# Reshaping an antibody interface against a Nocardia glyoxalase

The starting design was an antibody Fv, with heavy (HC) and light (LC) variable domains, modelled against a glyoxalase from Nocardia mangyaensis.

Target: MTDSVAPVPEGYHSITCFLAVPDGNAAIDFYTAVFGAKLLSRADLPDGQPAHAELLIGDSTLQLGMPIPDNNVRAPENWVHTSIVHYCPDVDAAIARAIAHGARSAEQPQTFVTGDRYGVVIDPFGHRWAVMTRVEDVSRDEADRRVAEWMRTQ

Starting design: VH: QVQLVQSGAEVKKPGSSVKVSCKASGGTYRFYYFGWVRQAPGQGLEWVGSVNAYTGDTNYARKFQGRVTITADKSSNIAYMELTSLRFEDTAVYYCARIEFIVKDLYDADGLSPTLVWGQGTTVTVSS VL: QSALTQPPSASGSPGQSVTISCTGTYNDVEDYVSVSWYQQHAGKVPKLMIFEANKRPSGVPDRFSGSKSGNTASLTVSGLQAEDEADYYCSSLELYNVYVVFGGGTKLTVL

The two are predicted to dock like this:
């Protein structure tokens, strides 16, 4: 029998974000240029904007679409409740491309004691991205120790 | 190919204002900046400011803060630079530019080079 | 604010090589953005000659080359020709303010 259905489909992870954006076609273009996203699928509204689109960024999928007001899915306006963490090979290059495509820098890239080089942008659609590159492998215990020491010297 | 066409030459009196337009055509990307650069006679290139063509966000050089307004209409791909309270030293050629970033691969560690695709320039002459 | 310093003039005879320097200010910020070089003949729009410190756009002769070492970028024009007589500007971007910085320019004279 072939009626078995995998509850978590092959190629997906247990958590997948859906981003409401005010311009879905522009968002697909932005994430393609800035994060190397690959469009996997889309389902369009009559006006040609995506009701739903799925992108591959690195090893993870990201979903996006036009806002769904009746389901309380709206694009960010002023503040966000969520920060999307994106690990990539070169955070400085990714932040530079983001700014080149209209993102605003919220934090310039800097290396934290935990071994992550980290910068923050707000993309043109209002979403916050914490972009990171691991530049030093540090064990969890050593990272915790370094953070405690760093906090003491602030 | 991206092409930028600017409005024609202007002659203005001190204390007045000037508004220069710049139309971009031929590009396929929506995410870029219009920049404005001026060059007084016999002088070098001087940055005035920029506007993001998609978001409308602006950045102005400190020297021009308070006297310049740069706007963009993303539906028409036209940018405007307005300079107020004109002085004799504002006599210059005003170039618009599309800021292009030349990167050969996604994660080039050598950096990002802004290159400008230039308009033809608009001569603004301030005289009494 | 970053600044880029160029010599105000340079000269060479036909067939020789001339190098124009471009030195940044002593800022402690690591800048991801590299230097570009522009050539401007009198009354003309600037033309891109070098991007990413050492790369040439299509159509720029290979006698134009760029390099950088530390806080200094260099443009070298070898095999000087009369048509190379122009003003040369280096530029860079202050990334986080989207602010283009130009050097003061160098007038290259071919003797």
């Amino acid at each position: 029998m072939t009626d078995s259905v995998a509850p978590v489909p092959e190629g997906y992870h247990s958590i997948t974000c859906f981003l409401a954006v005010p311009d879905g076609n522009a968002a697909i273009d932005f994430y393609t240029a800035v994060f190397g996203a690959k469009l996997l699928s889309r389902a369009d509204l009559p006006d040609g904007q995506p009701a739903h689109a799925e992108l591959l960024i690195g090893d993870s999928t990201l979903q996006l679409g036009m806002p769904i007001p009746d389901n309380n899915v709206r694009a960010p306006e002023n503040w966000v409740h969520t920060s999307i963490v994106h690990y990539c090979p070169d955070v400085d290059a990714a932040i530079a491309r983001a700014i080149a495509h209209g993102a605003r820098s919220a934090e310039q890239p800097q290396t934290f004691v935990t071994g992550d080089r980290y910068g923050v942008v707000i993309d043109p659609f209002g979403h916050r991205w914490a972009v990171m590159t691991r530049v030093e492998d540090v064990s969890r215990d050593e990272a915790d120790r370094r953070v405690a020491e760093w906090m003491r010297t602030q | 190919q991206v092409q930028l066409v600017q409005s024609g030459a202007e002659v203005k009196k001190p204390g007045s204002s000037v508004k220069v337009s710049c139309k971009a055509s031929g590009g396929t990307y929506r995410f870029y900046y219009f920049g404005w650069v001026r060059q007084a006679p016999g002088q070098g290139l001087e940055w005035v400011g920029s506007v993001n063509a998609y978001t409308g966000d602006t950045n102005y050089a400190r020297k021009f803060q308070g006297r310049v307004t740069i706007t963009a209409d993303k539906s028409s791909n036209i940018a405007y630079m307005e300079l107020t309270s004109l002085r004799f030293e504002d006599t210059a050629v005003y170039y618009c530019a599309r800021i292009e970033f030349i990167v050969k691969d996604l994660y080039d560690a050598d950096g990002l080079s802004p290159t400008l695709v230039w308009g033809q320039g608009t001569t603004v002459t301030v005289s009494s | 604010q970053s600044a880029l310093t160029q010599p105000p003039s340079a000269s060479g005879s036909p067939g020789q090589s001339v190098t124009i320097s471009c030195t940044g200010t002593y800022n402690d910020v690591e800048d991801y953005v590299s230097v570009s070089w522009y050539q401007q003949h009198a009354g003309k729009v600037p033309k891109l000659m070098i991007f990413e410190a050492n790369k040439r756009p299509s159509g720029v002769p290979d006698r134009f080359s760029g390099s950088k070492s530390g806080n200094t970028a260099s443009l070298t024009v070898s095999g000087l020709q009369a048509e190379d007589e122009a003003d040369y500007y280096c530029s860079s971007l202050e990334l986080y303010n989207v602010y283009v910085v130009f050097g003061g320019g160098t007038k290259l004279t071919v003797l």

Numbering is sequential along each chain, and residues without an HC or LC label are the target's. All structures and binding effects here are model predictions, not experimental findings.

CDR-H3 and the light chain lay along the helix spanning D92 to H101, with LC Y96 reaching from I99 to S105, Q108 and P109. HC F31 sat between that helix, a second one carrying A26 and F30, and the loop residue F125. Beside it, HC R30 formed salt bridges with D23 and D29.

## 1. CDR-H3 and CDR-L2

Think of HC L106F + LC P57A as neutral for predicted binding; the starting design stayed. The larger ring at HC 106 added V34 and F35 to leucine's contacts with G36 and R97, without evident benefit. LC 57 made no steady contact either way.

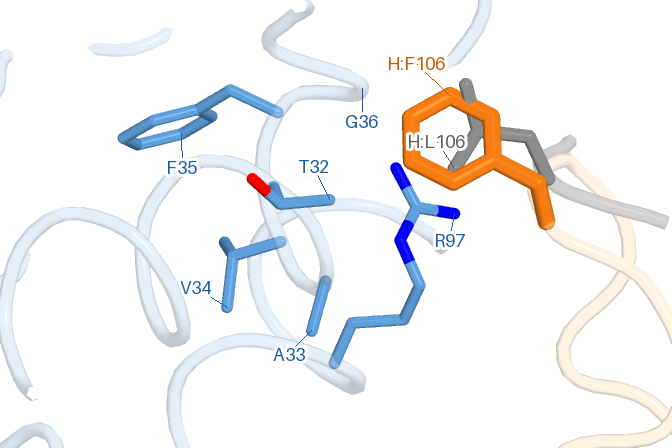
HC L106F near target V34, F35, G36 and R97, with the old side chain gray, the new one orange and target residues blue. Dashes in these pictures mark polar contacts in a single prediction; the discussion ignores those that don't recur across predictions.

## 2. CDR-H1 and CDR-H3

Against the target, HC F31R + HC Y107H was predicted to perform worse than the starting design. Arginine lost phenylalanine's packing on A26, D29, F30, H101 and F125, a largely nonpolar patch that probably suits a charge poorly. Histidine lost tyrosine's contacts with C88, P89 and D90, although a salt bridge appeared between HC D57 and R104.

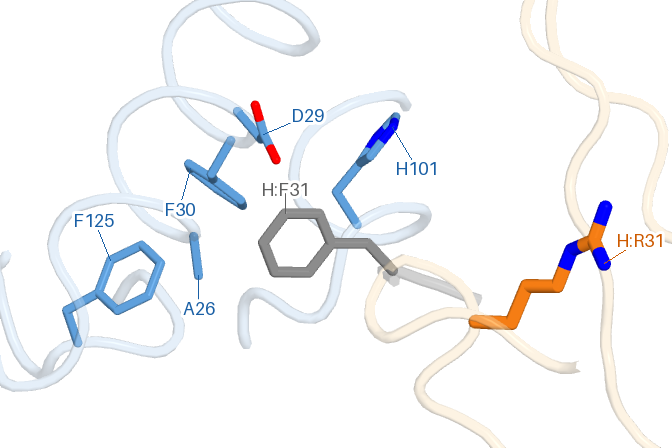
HC F31R beside target A26, D29, F30, H101 and F125.

## 3. CDR-H3 and CDR-L3

Under HC Y107D + LC Y99T, predicted binding was favoured, and this became the best design so far. Neither new residue touched the target steadily, so tyrosine's packing at HC 107 appeared dispensable. HC D57 paired with R104 and HC V103 met R97, though that salt bridge had also appeared in the poorer variant 2 and cannot explain the gain alone.

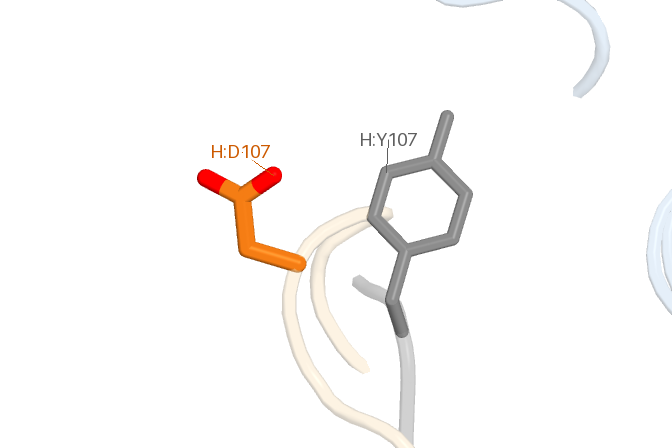
HC Y107D, with the old binder laid onto the new pose and no target residue close enough to draw.

## 4. CDR-H1, CDR-H3 and CDR-L3

Think of HC F31Y + HC Y33R + HC L106P + LC Y96N as a large predicted downgrade. The model could not place this variant reliably. Several contact residues changed together, including HC Y33, which had hydrogen-bonded to the I99 backbone, so no single mutation can be blamed.

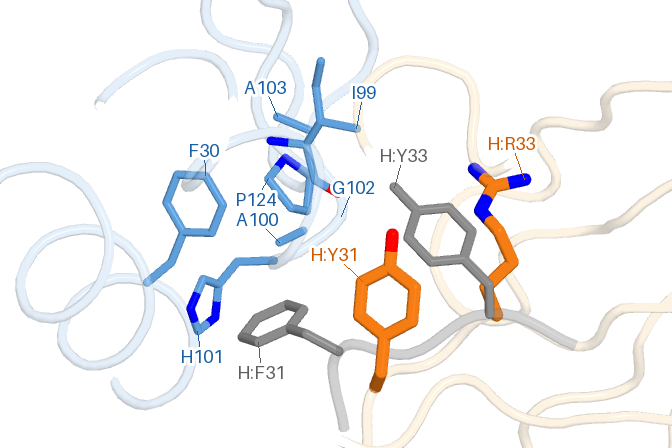
HC F31Y + HC Y33R laid onto the earlier design's pose, near target F30, I99, H101 and P124.

## 5. CDR-H3 and CDR-L3

The HC F101Q + HC V103I + LC Y96R form was predicted to perform far worse than the best design so far. Its placement was uncertain. HC F101 had covered A100, and LC Y96 had lain across I95, I99 and P109; polar replacements plausibly suited these nonpolar surfaces badly.

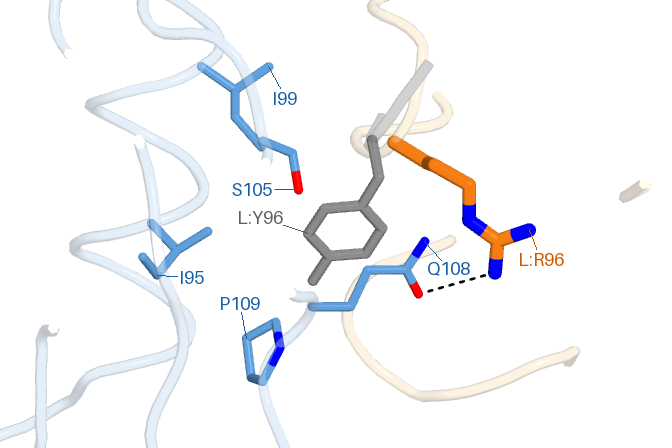
LC Y96R near target I95, I99, S105, Q108 and P109.

## 6. CDR-H3 and CDR-L1

Under HC L106F + HC L112I + HC P114A + LC D31N, predicted binding was favoured, and all four were kept. HC F106 reached V34 and F35 and made a backbone hydrogen bond to R97, while HC I112 still packed on A96. The other two made no steady contact. Since HC L106F had been part of a neutral variant, the gain may have depended on its companions or the changed background.

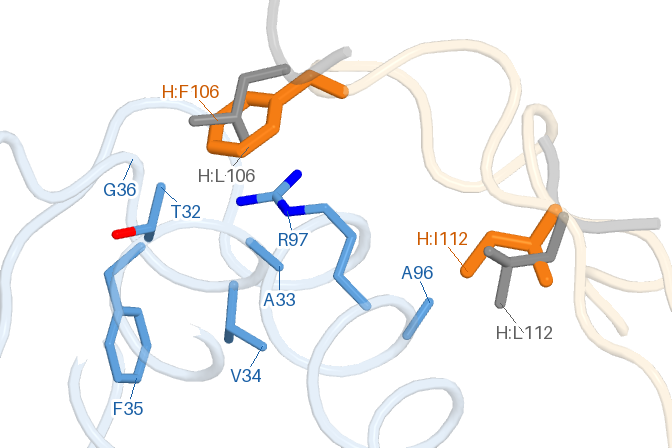
HC L106F + HC L112I near target V34, F35, G36, A96 and R97.

## 7. CDR-H3 and CDR-L3

Think of HC I112Y + LC Y96S as a predicted downgrade. Tyrosine at HC 112 added A93 to its A96 contact, but the small serine at LC 96 retained only Q108, and LC Y32 left D92. Uncovering I99 and P109 was the likelier cost.

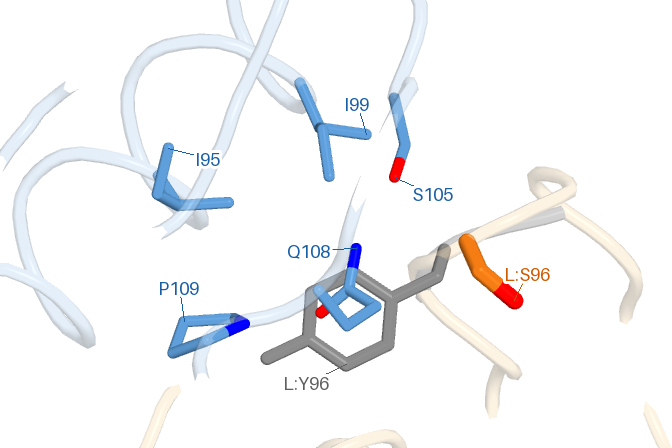
LC Y96S near target I95, I99, S105, Q108 and P109.

## 8. CDR-H2 and CDR-H3

Against the target, HC N52D + HC I112M was predicted to do far worse than the best design so far. No dependable binding geometry emerged. HC N52 had hydrogen-bonded to the G102 backbone, where a negative charge may be unwelcome, and flexible methionine may have fitted A96 less well than isoleucine.

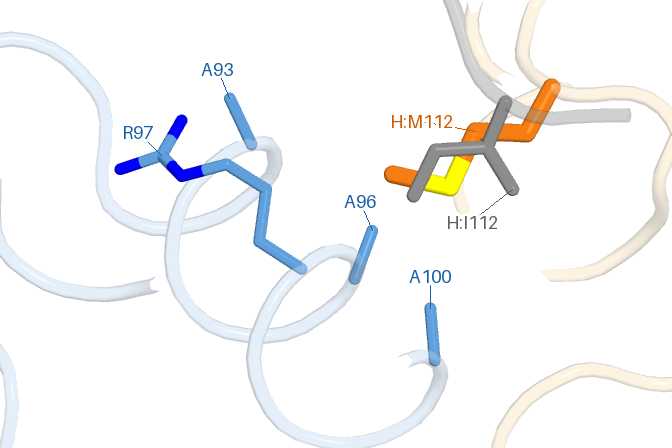
HC I112M laid onto the earlier design's pose, near target A93, A96, R97 and A100.

## 9. CDR-H1 and CDR-H3

With HC Y29S + HC V103I, predicted binding was favoured, giving a new best design so far. Serine gave up tyrosine's hydrogen bond and packing with H101, while isoleucine stayed on R97. Its extra carbon may have fitted the arginine's aliphatic stem better, but the contacts do not settle the cause.

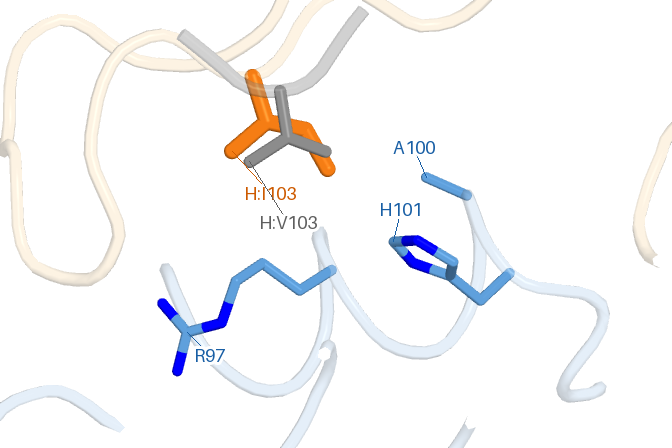
HC V103I near target R97, A100 and H101.

## 10. CDR-H1 and CDR-L1

Think of HC Y33L + LC Y32F as a downgrade to predicted binding. Leucine, whose side chain cannot hydrogen-bond, lost the link to the I99 backbone and the packing on G102. LC F32 lost touch with D92. A new contact between HC I103 and A100 apparently did not compensate.

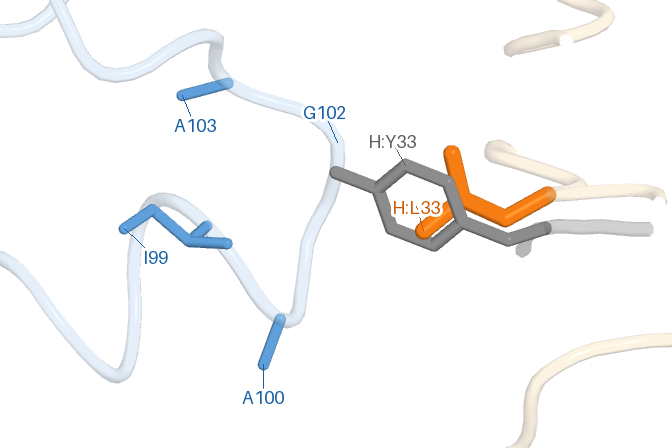
HC Y33L near target I99, A100, G102 and A103.

## 11. CDR-H3 and CDR-L3

The HC K104E + LC N97S form was predicted to perform on a par with the best design so far and was not kept. Neither position touched the target steadily, which may explain why a charge reversal was tolerated. Elsewhere, LC N31 gained a hydrogen bond to Q108 and LC Y32 left D92.

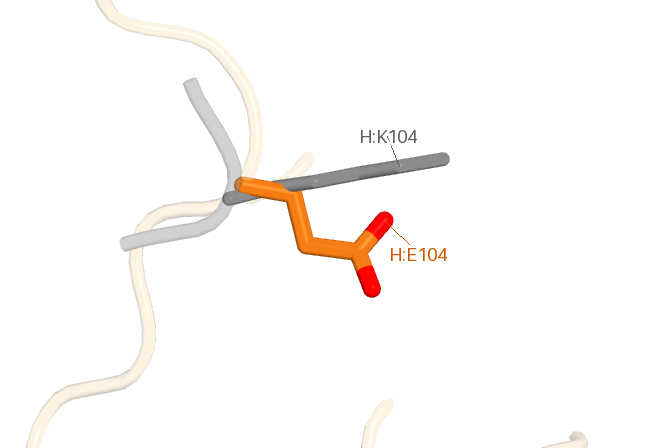
HC K104E, with no target residue close enough to draw.

## 12. CDR-H1, CDR-H3 and CDR-L3

Under HC F31Y + HC F106P + LC Y96N + LC T99I, predicted binding was strongly disfavoured. HC Y31 gained a hydrogen bond to the A26 backbone but lost F30. HC P106 kept the backbone bond to R97 without the packing, and LC 99 stayed out of contact. LC N96 held only Q108, echoing variant 7 and again suggesting that this position needed a large ring.

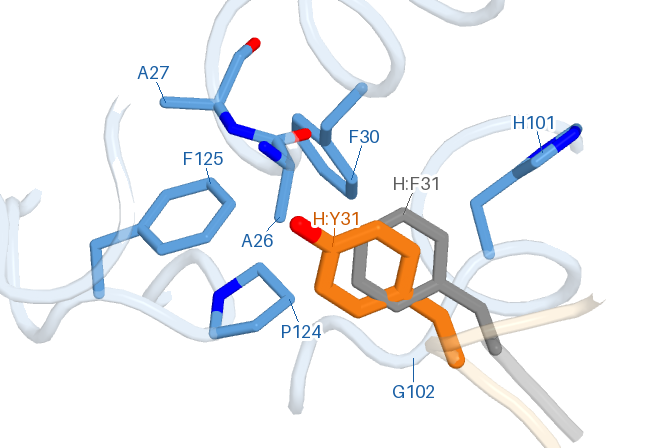
HC F31Y near target A26, F30, H101, P124 and F125.

## 13. CDR-H3 and CDR-L2

Think of HC K104E + LC N54S as neutral for predicted binding; neither was carried forward. Both positions lacked steady contacts before and after. LC Y32 again left D92, suggesting that this contact mattered little.

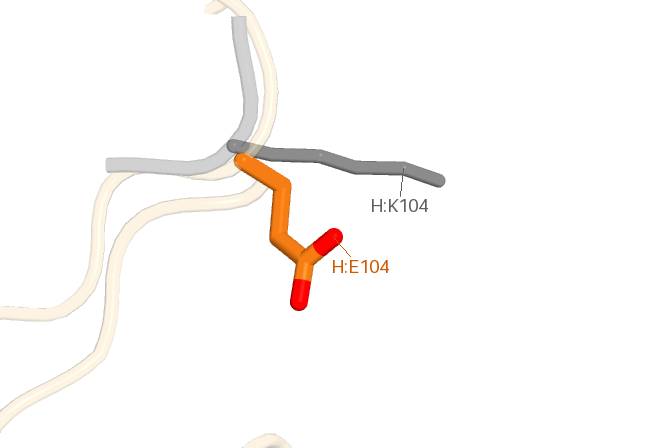
HC K104E, with no target residue near enough to show.

## 14. CDR-H1 and CDR-H2

Against the target, HC Y33W + HC N52A + HC T58P was predicted to outperform the best design so far, and replaced it. Tryptophan, which can donate a hydrogen bond from its ring NH, kept the link to the I99 backbone and covered A100 as well as G102. Alanine gave up the bond to G102 and only grazed it, perhaps leaving room for the larger ring. HC P58 made no steady contact, while HC F31 regained D29.

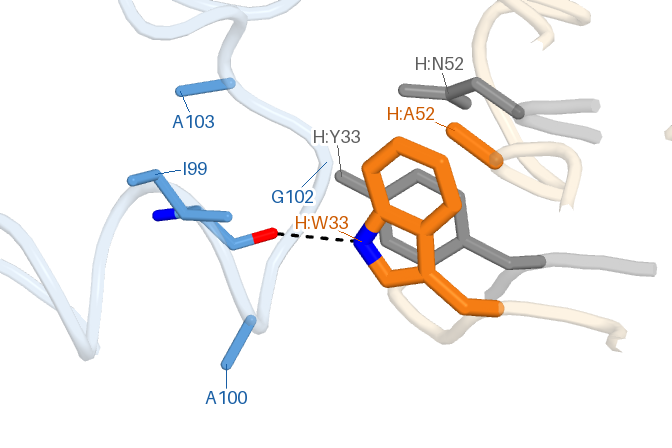
HC Y33W + HC N52A near target I99, A100, G102 and A103.

## 15. CDR-H1 and CDR-L3

Under HC F31Q + LC L95I, predicted binding was disfavoured. LC I95 preserved the contacts with A96 and I99, but glutamine kept only F30 and H101. Neighbouring HC R30 lost A26 and its salt bridge to D29, and HC W33 lost G102, suggesting that the phenylalanine had helped seat the whole loop.

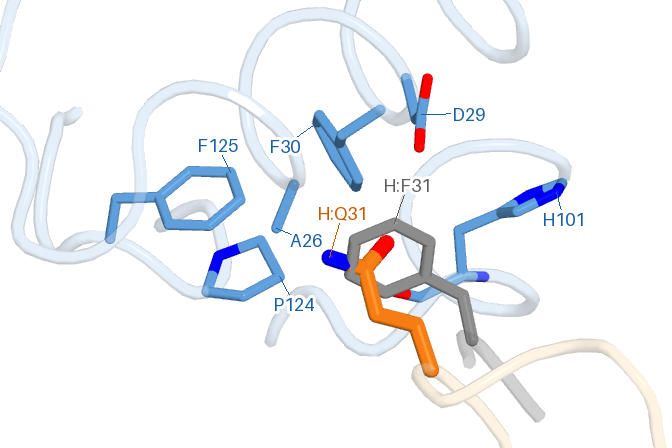
HC F31Q near target A26, D29, F30, H101 and F125.

## 16. CDR-H1, CDR-H3 and CDR-L3

Think of HC Y32L + HC D108N + LC V98R as a major predicted downgrade. HC 32 lost its faint contact with A100, and HC N108 only brushed D90 and A93. LC R98 hydrogen-bonded to the A103 backbone, but the HC D57 salt bridge to R104 and the HC W33 contact with G102 disappeared. Placing a positive charge near R104 may have disturbed that region.

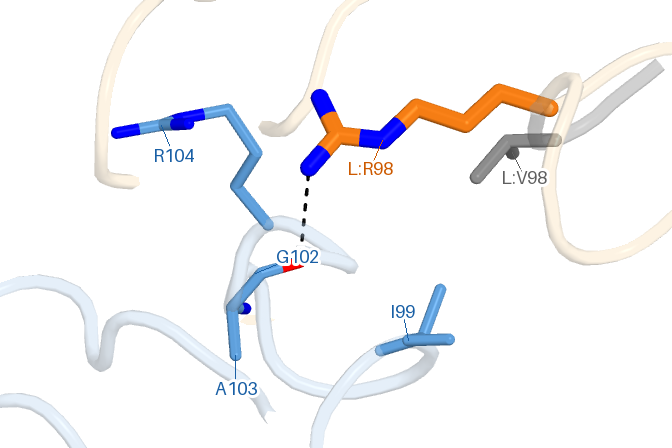
LC V98R near target I99, G102, A103 and R104.

## The final design and what the target wants

Variant 14 was the overall best, predicted to bind far better than the start, with a confidently modelled interface. It carried HC Y29S + Y33W + N52A + T58P + V103I + L106F + Y107D + L112I + P114A and LC D31N + Y99T.

Final design: VH: QVQLVQSGAEVKKPGSSVKVSCKASGGTSRFYWFGWVRQAPGQGLEWVGSVAAYTGDPNYARKFQGRVTITADKSSNIAYMELTSLRFEDTAVYYCARIEFIIKDFDDADGISATLVWGQGTTVTVSS VL: QSALTQPPSASGSPGQSVTISCTGTYNDVENYVSVSWYQQHAGKVPKLMIFEANKRPSGVPDRFSGSKSGNTASLTVSGLQAEDEADYYCSSLELYNVTVVFGGGTKLTVL

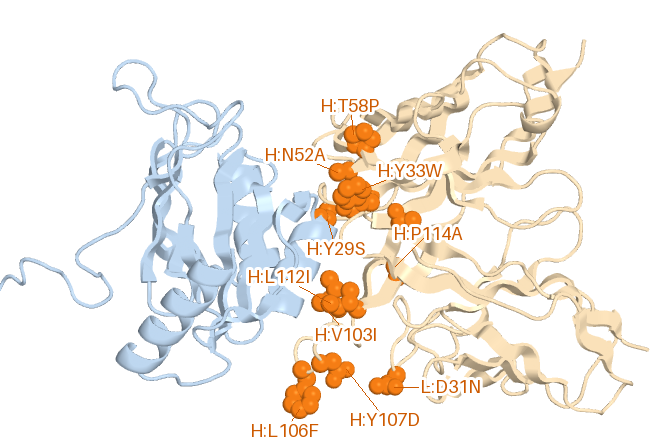
The final complex, with the target pale blue, the binder pale orange and side chains that differ from the start as orange spheres.

The predictions favour three aromatic anchors: phenylalanine at HC 31 against A26, F30, H101 and F125; a hydrogen-bond-donating ring at HC 33 against the I99 backbone; and tyrosine at LC 96 across I99, S105, Q108 and P109. Along the helix, they favour nonpolar side chains, with HC F101, HC I103, HC I112 and LC L95 covering A96, I99, A100 and the stem of R97. Complementary charges complete the modelled interface: HC R30 with D23 and D29, HC D57 with R104, and HC D105 with R97.

The predictions argue against shrinking the anchors or making them charged, and possibly against adding positive charge near R104. Extra contacts alone did not ensure a better predicted design. Because mutations always came in groups, each of these preferences is an inference, best supported where it recurred.